Tuning a minibinder against an Asteraceae methyltransferase

The target was a methyltransferase from Asteraceae: MALVDILHMNSGSGDSSYTNNSLFTKIVMQKTAPFLKRTIKGMANKDILSDHCFMIADLGCSSGMNTLSLASNIIDIVHEVCQENNRKTPQFQVCLNDLFGNDFNNVFKLLPNFYKTLRKCKGEQIGPCFVSVVPGSFYGRLFPDESLHLIHSSYSVHWLSQVPEGLENNKQNIYIAKTSPLDVLQAYGKQFQTDFTKFLQLRYEEIVHDGRMVIVFQSRSSLDPTNDECSTLWELLIMSLLEMLKEGLVLESDINSFNLPFYFPHGDELRRIIEEDGSFSLDDIDIFEVDWDQHDMECNNRGKKTTKSIRAVTELLFSSHFGNSIIDMLFKKFEKKLADHLATKKTRHLD

The starting binder was: MLNIPHPLAPLRPDSDNIIVLRRFHGRARLYFDEDEILVLDLDPRMTEEDRASVLAVARRVLARIERETGRRYRLRVRIVDIDR

All structures and binding outcomes described here came from computational predictions of the complex, not from measurements.

The first mutant changed the binder's N to S at position 3 and P to A at position 7, and was predicted to impair binding severely. In the binder's N-terminal loop, N3 had rested against target S62, while P7 had only grazed target Q218, L233 and W292. The mutant could not be placed reliably on the target, so its contacts offered no explanation. The starting binder remained the working design.

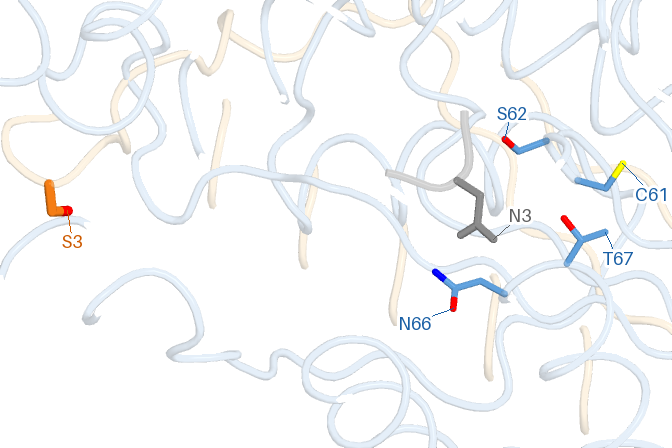
N to S at position 3, overlaid on the earlier pose, with the old side chain gray, the new one orange and target C61, S62, N66 and T67 blue. In every panel, a dashed line is a polar contact in that particular model; the text goes by what most predictions agree on, which may be fewer bonds.

Changing P to D at position 5 and L to I at position 21 was expected to hurt greatly, and the pair was discarded. Binder P5 had touched target Y18, and L21, on the binder's first strand, had nestled among target M213, I274, F280 and L282. No dependable binding arrangement emerged. A new charge in the loop or a differently branched side chain in that hydrophobic pocket could have been responsible.

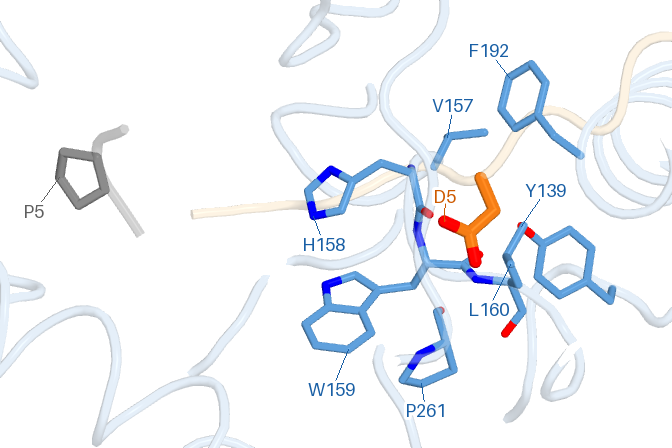
P to D at position 5, overlaid on the earlier pose, with target H158, W159 and P261.

A mutant with A to V at position 9 and R to H at position 64 was predicted to impair binding and was not kept. In the loop, V9 added only glancing contacts with target L233 and F264. On the binder's helix, H64 removed a likely repulsion from target R272 but found no stable partner. Elsewhere, the backbone of binder N17 lost a hydrogen bond to target S219, which may have contributed.

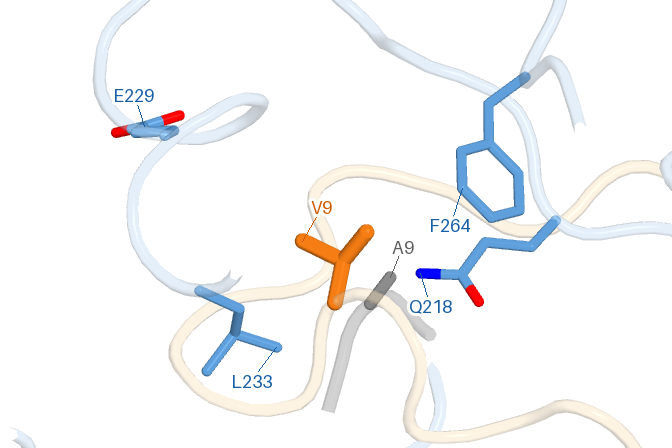
A to V at position 9, with target Q218, E229, L233 and F264.

Mutating R to V at position 22 and H to V at position 25 was expected to hurt badly, leaving the working design unchanged. Both original residues had engaged target D210, R22 through a salt bridge and H25 through a hydrogen bond. With these gone, the binder shifted, and V22 took up the contacts with target M213 and I274 that binder L21 had made. This suggested that the strand had slipped by one residue, and that its polar side chains had helped set its register.

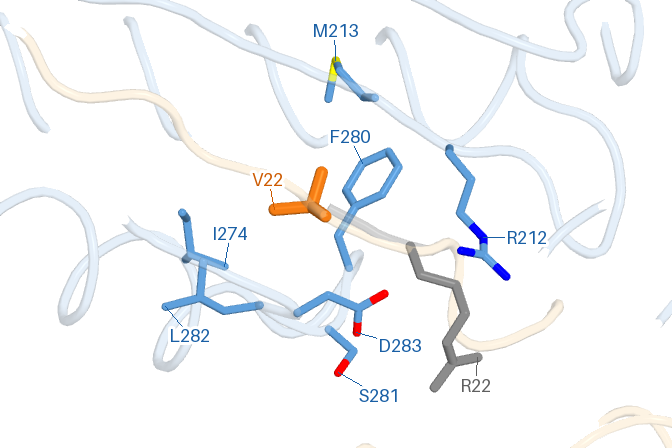
R to V at position 22, with target M213, I274, F280, S281 and L282.

The single mutation D to S at position 14 was predicted to improve binding. At the start of the binder's first strand, D14 had hydrogen-bonded to target S221 but lay near the negatively charged target E229. S14 merely brushed target S219. Relief from charge repulsion apparently outweighed the lost hydrogen bonding, and S14 entered the working design.

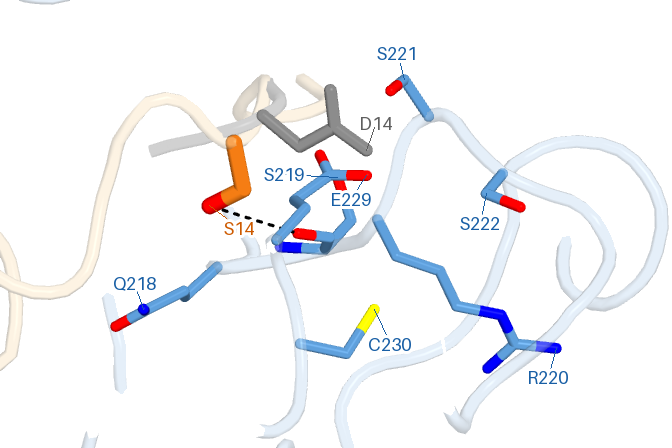
D to S at position 14, with target S219, S221 and E229.

Changing I to V at position 19 was expected to hurt. This strand residue kept its backbone pairing with target I215 and its packing against target F217 and I285, but lost side-chain contact with I215 and L282. Valine is one carbon smaller and probably underfilled the hydrophobic site. I19 was retained.

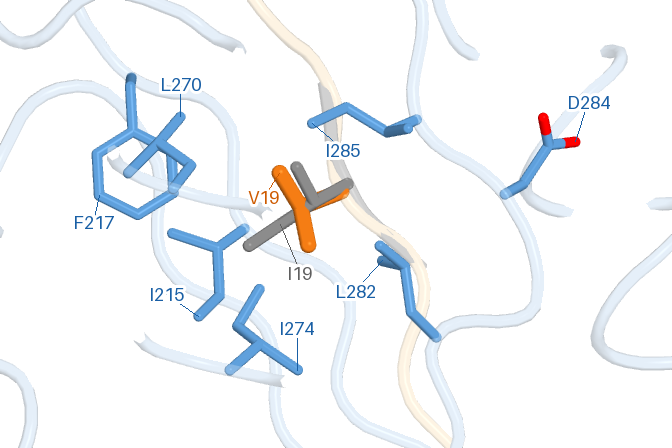
I to V at position 19, with target I215, F217, L282 and I285.

The mutation H to E at position 6 was predicted to impair binding. In the binder's loop, H6 had lain against the target's aromatic F24 and Y155. E6 made no lasting contact, and the binder moved, separating its A9 and P10 from target W292 and T306. A carboxylate was probably a poor substitute for a ring in these surroundings, and H6 stayed.

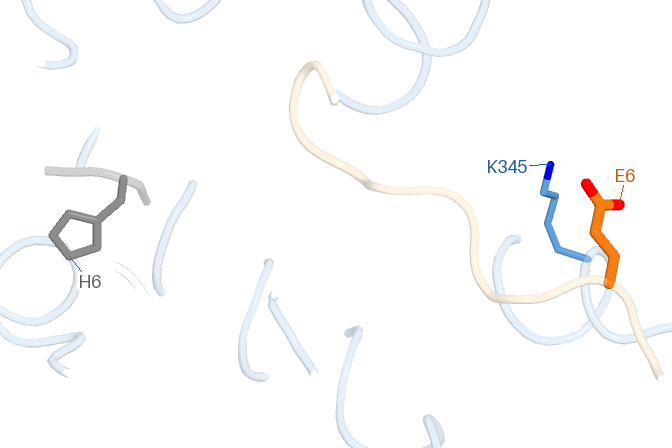
H to E at position 6, with the earlier binder overlaid on the new pose and target K345 shown.

Together, N to T at position 17 and F to L at position 24 were expected to help, and both joined the working design. T17 preserved the strand's hydrogen bonds to target F217 and S219 and its contact with L270, while trading packing against S219 for I285. Threonine suits a strand and offers both a hydroxyl and a methyl group to such a mixed site. In the following loop, L24 kept most of phenylalanine's contacts but no longer reached target G278. This mutant alone could not separate the two effects.

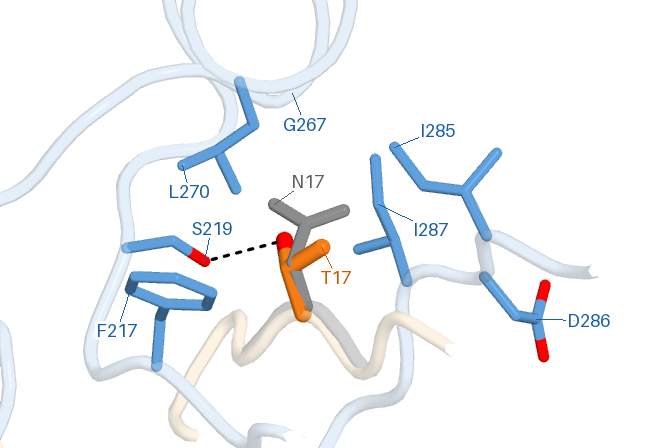
N to T at position 17, with target F217, S219, L270 and I285.

On the binder's helix, V to Q at position 57 and R to Y at position 64 were predicted to improve binding. Q57 still leaned on target E275, as valine had, and its amide also hydrogen-bonded to the target backbone at F280 and L282. R64 had lacked a steady partner, whereas Y64 lay against target R272, as aromatic rings often do with arginine. Either mutation could have supplied the gain, and both were carried forward.

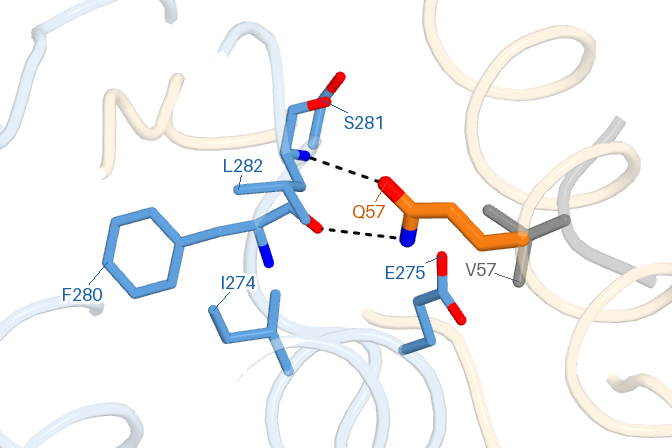
V to Q at position 57, with target E275, F280 and L282.

Combining I to Y at position 18 with Y to L at position 64 was expected to hurt, and neither was adopted. On the strand, Y18 gained hydrogen bonds to target T39 and the L36 backbone but gave up isoleucine's packing against V216 and D286. Binder T17 and V20 also lost contacts, perhaps because the larger ring crowded the site. Meanwhile, position 64 exchanged target R272 for D268, so the cost could not be assigned to one mutation.

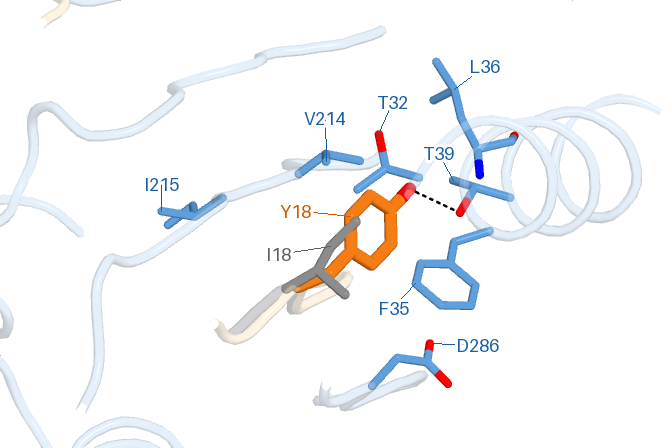
I to Y at position 18, with target T32, F35, L36, T39 and V214.

With D to S at position 16 and V to E at position 20, predicted binding was essentially unchanged. S16 reproduced aspartate's contacts with target Y155 and F288. E20 still packed against target F35 and added a hydrogen bond to T39 and a salt bridge to R212, but sat near the target's acidic D283 and D284. Attraction and repulsion may have cancelled. The working design stayed as it was.

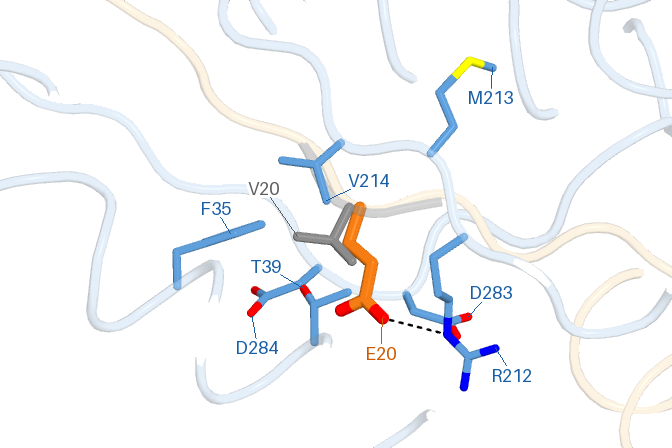
V to E at position 20, with target F35, T39, R212, D283 and D284.

The mutant carrying A to N at position 9 and L to W at position 21 was predicted to impair binding sharply and was set aside. N9 lost alanine's contact with target W292. W21 reached further, to target F196, L200, I215 and F217, but let go of L282, and binder M1 and L2 lost contacts too. Accommodating the bulky ring may have disturbed the fit elsewhere: touching more residues need not mean fitting better.

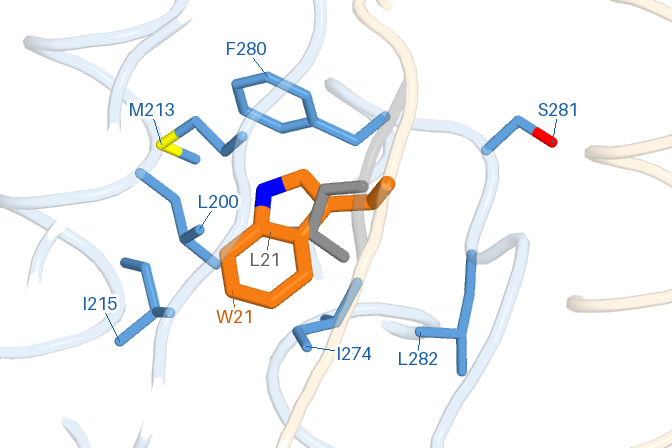
L to W at position 21, with target L200, M213, I215, I274 and F280.

Pairing S to R at position 15 with I to V at position 19 was expected to make little difference, and the pair was not retained. R15 kept serine's contacts while adding packing against target I287 and a salt bridge to E289. V19 again lost packing against target I215 and L282. Since that mutation alone had been predicted to hurt, arginine plausibly compensated for it.

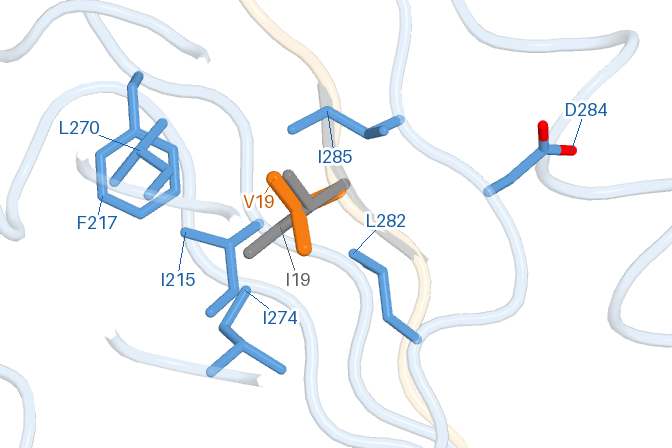
I to V at position 19, with target I215, F217, L270, L282 and I285.

Reverting L to F at position 24 left predicted binding about the same, so L24 stayed. Phenylalanine regained contact with target G278, and both residues paired with the backbone of target S279 and lay against F280 and S281. This tolerance suggested that T17 had supplied most of the earlier gain shared with L24.

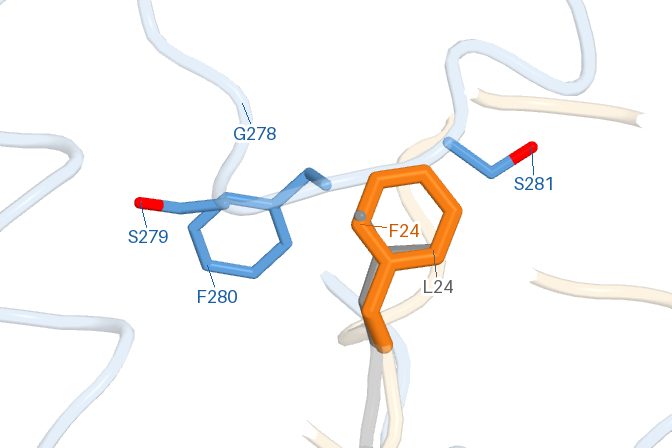
L to F at position 24, with target G278, S279, F280 and S281.

The best design carried D to S at position 14, N to T at position 17, F to L at position 24, V to Q at position 57 and R to Y at position 64. Together these were predicted to improve binding greatly over the start, and the interface was modelled with confidence.

Its sequence was: MLNIPHPLAPLRPSSDTIIVLRRLHGRARLYFDEDEILVLDLDPRMTEEDRASVLAQARRVLAYIERETGRRYRLRVRIVDIDR

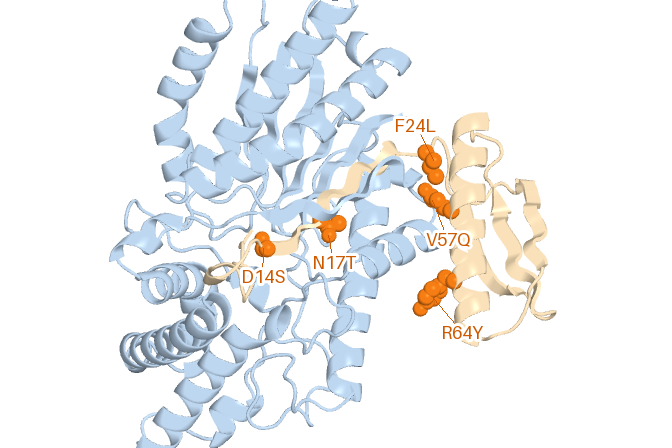
The final complex, with the target pale blue, the binder pale orange and side chains that differ from the start as orange spheres.

Overall, the predictions favored a binder strand, at positions 14 to 23, paired with the target's backbone on both sides. Its center called for closely fitting aliphatic side chains at I18, I19 and L21. Around these, the preferred design had a small neutral residue at 14, threonine at 17, and R22, R23 and H25 to meet target D210 and E146. The binder's N-terminal loop, with histidine preferred to glutamate at 6, extended the interface, as did its helix, with a hydrogen-bonding amide at 57 and an aromatic ring at 64. Position 24 accepted leucine or phenylalanine. The predictions argued against negative charge at 6 or 14 and a smaller side chain at 19. Less certainly, because the mutations came in pairs, they also disfavored large rings at 18 or 21, isoleucine at 21, valines at 22 and 25, and replacing the prolines at 5 and 7.